The starting design is an 83-residue minibinder that lays three of its helices against the Ribonuclease P protein component from the PVC group. All structures and outcomes here are computed, not measured.

Target: MSTRLPGAKYRSVFDSGRVLKGRLMSAWVVRKPDAGRQAGVVVSKKSFHDAVDRNRAKRIMREAFRLSVDQVPGDSDWVLVGRSSLRGKKVADVAAELRWMCGRC

Starting binder: QLDLLDFDFDLEEIAGNRAAAQAILGKVFSAVVNYMAGAGGPEEDEELLEEMQKSFRRFLKKLEKRFSKKRIDEMLERVAEEQ

Backbone model:
């Protein structure tokens, strides 16, 4: 089962989602009957100038989401935006923030 | 910074041209991502974040007047993956 947000669902998240602000990430999250615990990840080139750093940030966010799927509401879809503070952090740090966000969405 | 509140100007110039729309959406999306990523962490003014979100929604709605929802979904997927 894939946790990757399909392209067809991005507009729904942006149209109807609320924004949550965390220390490591910002997120759009939408709660809808047809949502399915899926996340897109993006990073800013201004915050992560090196492509290797951007790819690592994306990988960490995806892995944290996948490992946290049991805590993610079943009717939610997400877009996660990595902040520069994510640099040097671990999957566990991101998963902790996701847990906090899931309690607030 | 890039004028998120001035999206309407760029849309008038695209006149239904998909390639131009894709390029403008890419610039707009990058500005939104940069703002969300650089917005001072948890201390960022919540009202400013809401205004940026509303501006992005308005931009997407104006695209819907010129392109099908399926076409817009394809454009969004591409720009999101390029981030």
């Amino acid at each position: 089962m894939s946790t990757r947000l399909p392209g067809a669902k991005y507009r729904s998240v942006f149209d109807s989602g609320r924004v949550l602000k965390g220390r490591l990430m910002s997120a759009w999250v939408v709660r809808k009957p047809d949502a399915g615990r899926q996340a897109g990840v993006v990073v800013s080139k201004k915050s992560f100038h090196d492509a290797v750093d951007r790819n690592r940030a994306k990988r960490i966010m995806r892995e944290a989401f996948r490992l946290s799927v049991d805590q993610v509401p079943g009717d939610s879809d997400w877009v996660l935006v990595g902040r520069s503070s994510l640099r040097g952090k671990k999957v566990a740090d991101v998963a902790a923030e996701l847990r906090w966000m899931c309690g607030r969405c | 910074q890039l004028d998120l509140l001035d999206f309407d100007f760029d849309l008038e110039e695209i006149a239904g041209n998909r390639a131009a729309a894709q390029a403008i959406l890419g610039k707009v999306f990058s500005a939104v991502v940069n703002y969300m990523a650089g917005a001072g962490g948890p201390e960022e003014d919540e009202e400013l974040l809401e205004e940026m979100q509303k501006s992005f929604r308005r931009f997407l709605k104006k695209l819907e007047k010129r392109f099908s929802k399926k076409r817009i979904d394809e454009m969004l997927e591409r720009v999101a993956e390029e981030q």

Binder helix 2 sets F29, V32, V33 and M36 against a largely hydrophobic patch that includes target F14, V19, W28, V42 and V81. Helix 3 adds F56 beside target F14, while Q53 and R57 hydrogen-bond to the target backbone. Helix 4 runs along target G7, Y10 and R11. Each step alters the template, meaning the best design so far.

## Step 1

Q: If we introduced A to L at position 39 and E to D at position 77, should we expect the binder to improve?

A: No, expect no meaningful change, so the template stays. Binder A39 only grazes target R83, whereas leucine reaches target K46. The shorter D77 trades packing against target G7 for a hydrogen bond to its backbone. Binder E64 loses its salt bridge to target R11 while binder R57 gains one to target D15, so gains and losses may cancel.

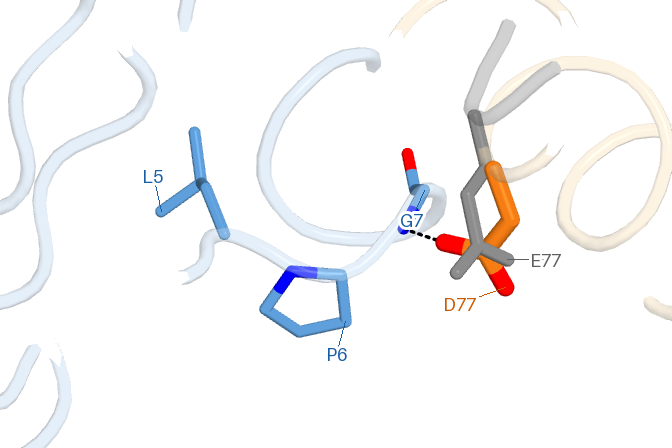
E to D at position 77 near target L5, P6 and G7, with the old side chain gray, the new one orange and target residues blue. These views use one predicted model apiece and draw its polar contacts as dashes; the description keeps to bonds found in a majority of the models.

## Step 2

Q: Does A to P at position 39, with L to I at position 76, improve predicted binding?

A: No, it's roughly neutral, and neither swap is kept. Proline, like alanine, only brushes target R83. Binder L76 rests on target R11 and F14, while isoleucine shifts to target G7 and Y10, apparently exchanging one useful surface for another.

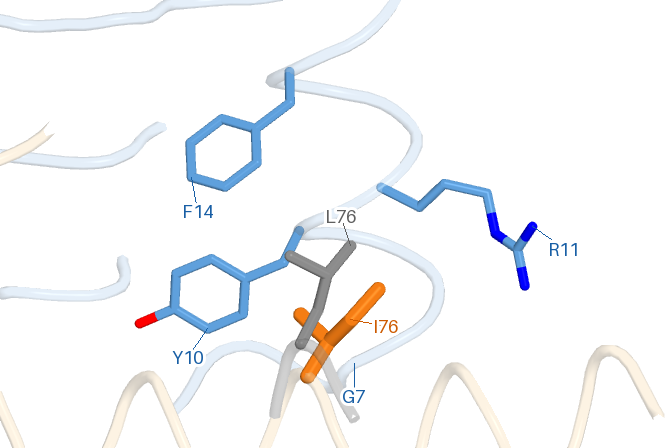
L to I at position 76, with target G7, Y10, R11 and F14.

## Step 3

Q: Could A to K at position 80 and E to S at position 81 weaken the interaction?

A: Yes, the pair is predicted to weaken it, so the template stands. Binder K80 keeps alanine's contact with target Y10 and adds a hydrogen bond, but S81 gives up glutamate's salt bridge to target R4. Binder M36 also leaves target V19. These losses may outweigh the new bond.

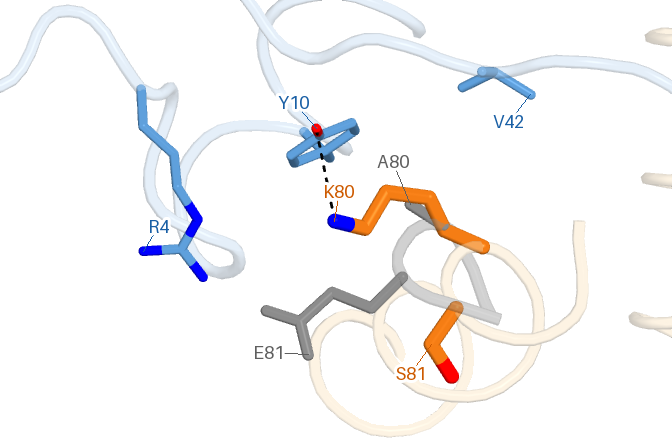
A to K at position 80 and E to S at position 81, with target R4, Y10 and V42.

## Step 4

Q: Would a variant with V to I at position 33 and E to T at position 77 improve on the template?

A: Yes, a predicted improvement, and it becomes the template. Binder I33 keeps valine's contacts with target V42 and S44 and extends to W28 and V81, plausibly filling the hydrophobic patch better. Binder T77 still lies against target G7 and now hydrogen-bonds to its backbone. Either swap could be responsible.

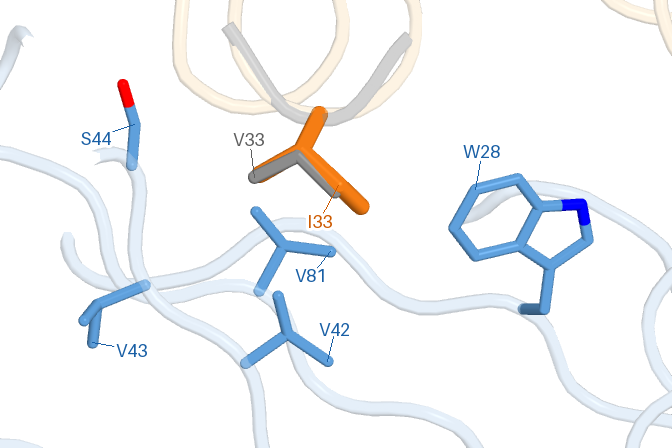
V to I at position 33, with target W28, V42, S44 and V81.

## Step 5

Q: Briefly: K to L at position 69, Q to N at position 83, and binding?

A: The pair improves it in the prediction, and both swaps carry forward. Leucine keeps lysine's contact with target R11 without placing a positive charge beside it. Binder N83 retains glutamine's contacts with target V42 and K58 and adds a backbone-to-backbone hydrogen bond with target V43. Binder E64 moves away from both target R11 and D15.

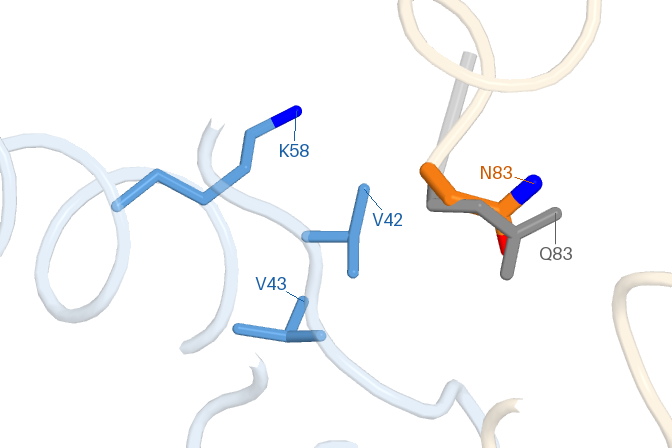
Q to N at position 83, with target V42, V43 and K58.

## Step 6

Q: If we introduced M to K at position 52 and D to I at position 73, should we expect an improvement?

A: No, expect a steep decline, and both swaps are dropped. Binder I73 still touches target A8 but cannot form aspartate's salt bridge to target R11, although binder E64 picks one up. Neither residue at position 52 makes lasting target contact, though lysine could disturb the binder's own packing.

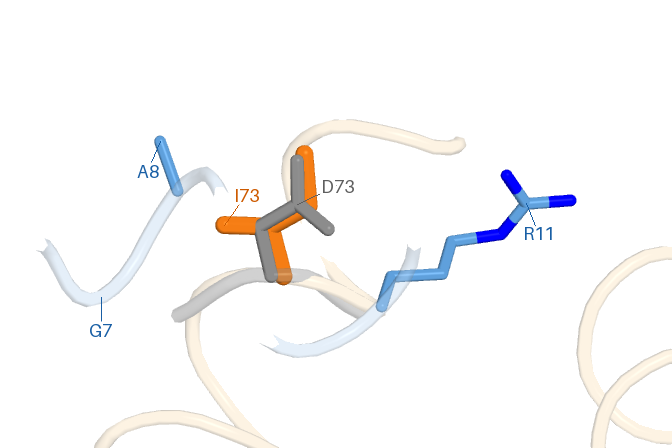
D to I at position 73, with target G7, A8 and R11.

## Step 7

Q: Does E to Y at position 46, with L to F at position 60, improve predicted binding?

A: No, it makes it much worse, so the template stays. Binder position 46 remains off the interface. Binder L60 only skims target F14, while phenylalanine presses on target R11. Binder I33 and M36 lose target W28 and V19 respectively, suggesting that the added bulk shifts helix 2.

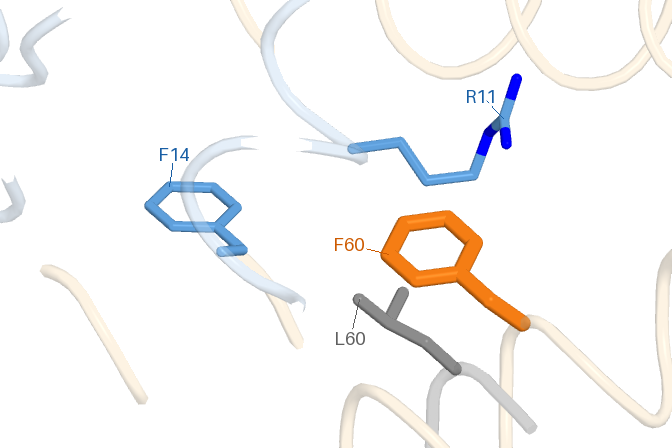
L to F at position 60, with target R11 and F14.

## Step 8

Q: Could Q to N at position 53 and E to K at position 64 weaken the interaction?

A: Unlikely; they are predicted to strengthen it, and both join the template. Binder N53 keeps glutamine's hydrogen bond to the target G17 backbone and its contact with V19, and adds a hydrogen bond to target W28. Binder E64 is barely in reach of target R11, whereas lysine forms a salt bridge with target D15. Both plausibly help.

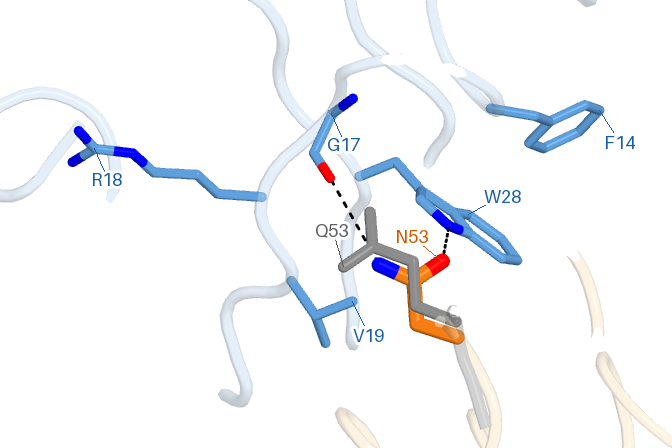
Q to N at position 53, with target G17, V19 and W28.

## Step 9

Q: Would a variant with R to M at position 57 and E to D at position 81 improve on the template?

A: No, it's a major predicted setback, with no reliable placement on the target, and it is discarded. Binder R57 hydrogen-bonds to the backbone of target F14, D15 and G17, which methionine's side chain cannot do. Binder E81 has only marginal contact with target K58, so losing the arginine is the likelier cause.

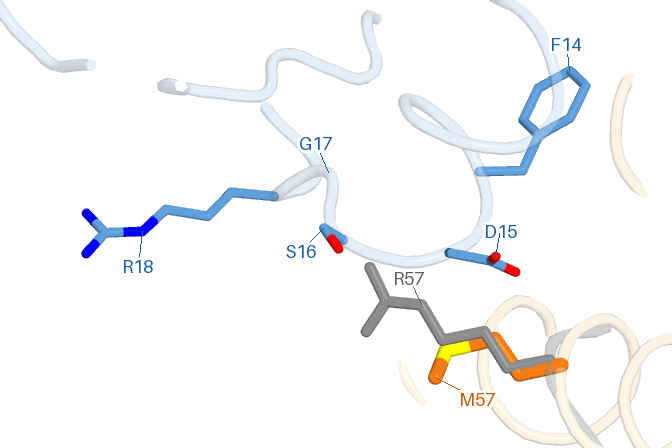
R to M at position 57, laid onto the template's pose, with target F14, D15, S16 and G17.

## Step 10

Q: Briefly: F to A at position 9, R to K at position 57, and binding?

A: Little predicted effect, so the template stays. Binder position 9 is off the interface either way. Binder K57 keeps the backbone hydrogen bonds to target F14 and G17, losing the one to D15, which suggests that another long, positive donor can serve here. Binder I33 sheds much of its packing without an evident net cost.

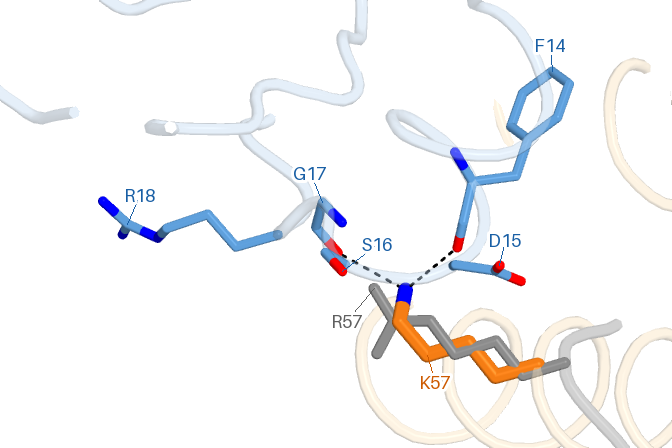
R to K at position 57, with target F14, D15, S16 and G17.

## Step 11

Q: If we introduced D to T at position 3 and Y to I at position 35, should we expect an improvement?

A: No, expect no meaningful change, and neither swap is kept. Neither binder position engages the target consistently, before or after, which probably explains the tolerance.

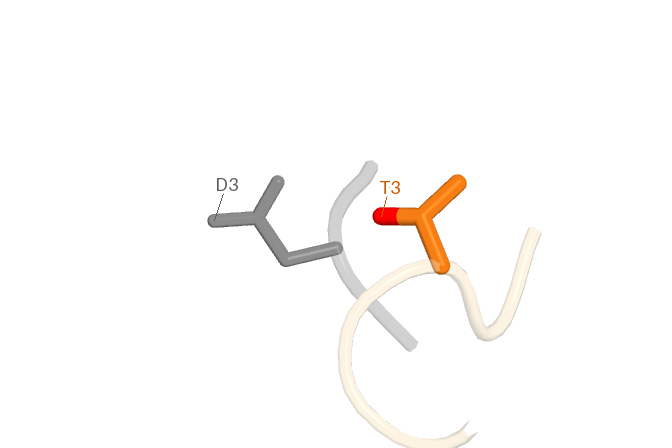
D to T at position 3, with no target residue close enough to draw.

## Step 12

Q: Does L to K at position 69, with N to Q at position 83, improve predicted binding?

A: No, it's roughly neutral, and L69 and N83 stay. Undoing step 5 returns a like charge beside target R11 and removes the backbone bond to target V43. New contacts from binder A39 to target K46 and binder I72 to target R11 may compensate. The earlier gain seems to depend on context.

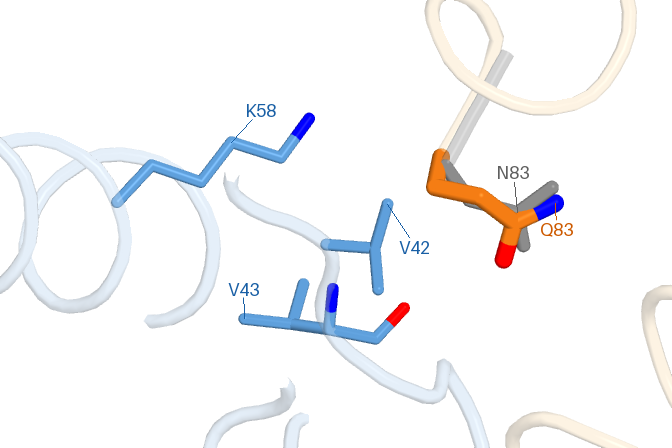
N to Q at position 83, with target V42, V43 and K58.

## Step 13

Q: Could F to Q at position 29 and K to N at position 64 weaken the interaction?

A: Yes, they likely weaken it severely: the model cannot dock this variant with confidence, and the template stands. Binder F29 covers target F14 and V42, a greasy surface ill suited to polar glutamine. Uncharged N64 cannot keep lysine's salt bridge to target D15. Either loss could matter.

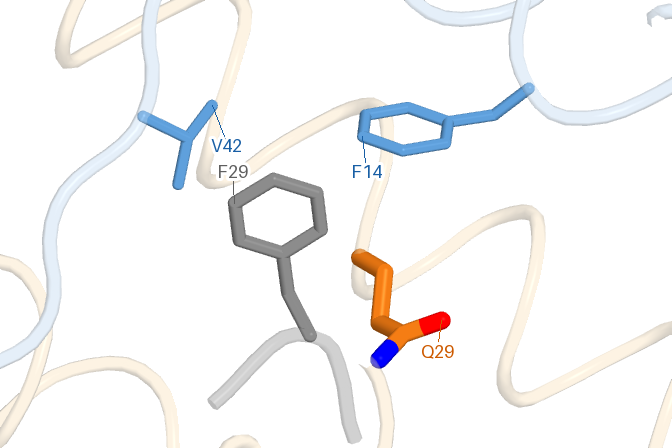
F to Q at position 29, with target F14 and V42.

## Step 14

Q: Would a variant with F to I at position 56 and T to V at position 77 improve on the template?

A: No, it's a large predicted setback and is not kept. Binder F56 rests against target F14, which the smaller isoleucine scarcely reaches. Valine keeps threonine's contact with target G7 but lacks the hydroxyl for the backbone hydrogen bond. Binder F29 and M36 also lose contacts, hinting at a wider loosening.

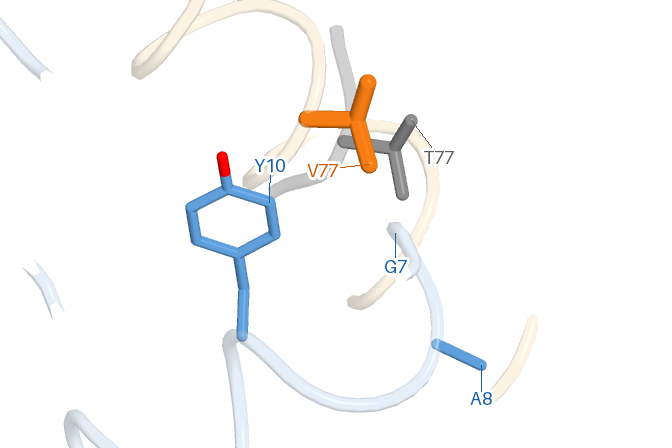
T to V at position 77, with target G7, A8 and Y10.

## Step 15

Q: Briefly: E to R at position 43, L to S at position 60, and binding?

A: The pair sharply impairs it in the prediction, so the template stays. Binder E43 forms a salt bridge with target K21, which the like-charged arginine hardly approaches. Binder S60 gains a hydrogen bond to target D15, but replacing leucine may hollow out the binder's own packing. Binder K64 also ends up near the positive target R11.

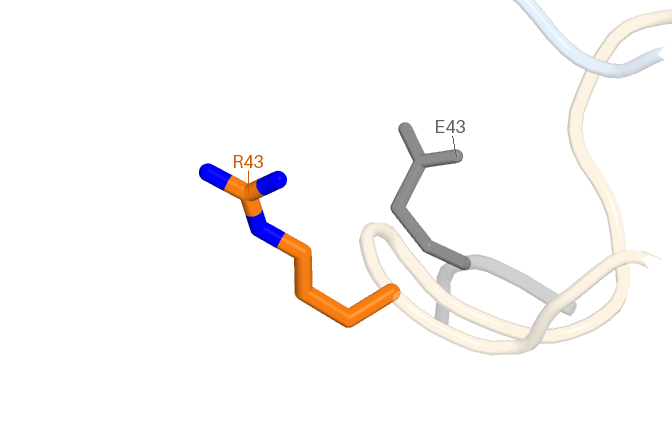
E to R at position 43, with the old binder laid onto the new pose and no target residue close enough to draw.

## Step 16

Q: If we introduced V to M at position 32 and D to Q at position 73, should we expect an improvement?

A: No, expect a steep decline, with no trustworthy bound arrangement, and both swaps are dropped. Binder V32 sits against target W28, where the longer methionine may not fit. Glutamine lacks the charge for binder D73's salt bridge to target R11. This echoes step 6, though neither step isolates position 73.

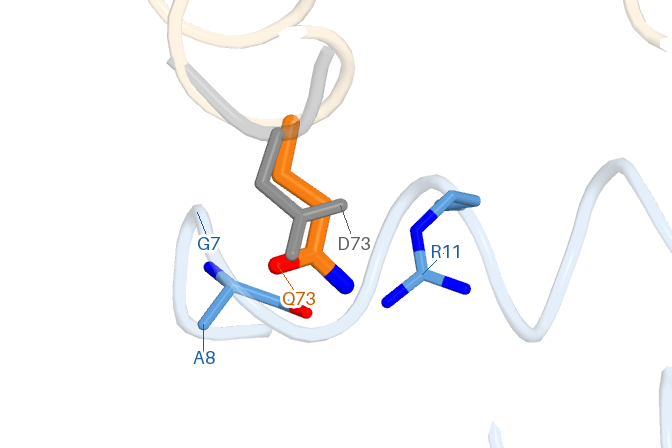
D to Q at position 73, laid onto the template's pose, with target G7, A8 and R11.

## What the target wants

The best design is the template from step 8, carrying I33, N53, K64, L69, T77 and N83. It is predicted to be far better than the start, with a confidently modelled interface.

Final binder: QLDLLDFDFDLEEIAGNRAAAQAILGKVFSAVINYMAGAGGPEEDEELLEEMNKSFRRFLKKLKKRFSLKRIDEMLTRVAEEN

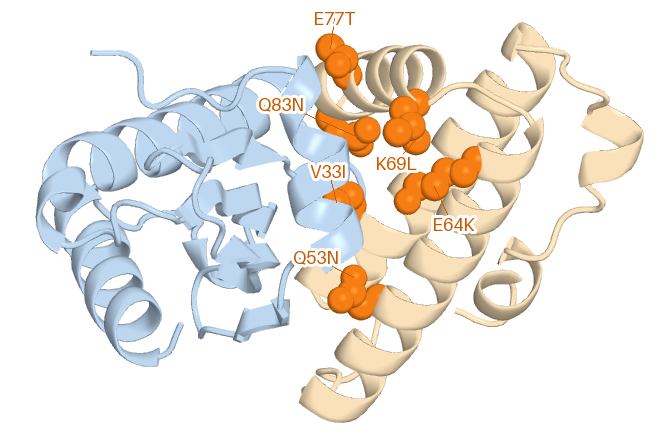
The final complex, with the target pale blue, the binder pale orange and side chains that differ from the start as orange spheres.

The predictions favor a hydrophobic center: aromatic rings at binder positions 29 and 56 against target F14, and V32, I33 and M36 over the strands around target W28. Around it they favor hydrogen-bond donors that reach the target backbone, namely asparagine at binder position 53, arginine or lysine at 57 and threonine at 77. Charges fare best when they complement the target, with binder E43 facing K21, K64 facing D15 and D73 facing R11.

Binder positions 3, 9, 35 and 39 appear tolerant, and the benefit of L69 and N83 is uncertain. Although the swaps come in pairs and individual blame is inferred, the predictions argue against giving up the central aromatics, removing the donor at 57, neutralizing or reversing the paired charges, lengthening V32, or making L60 much larger or smaller.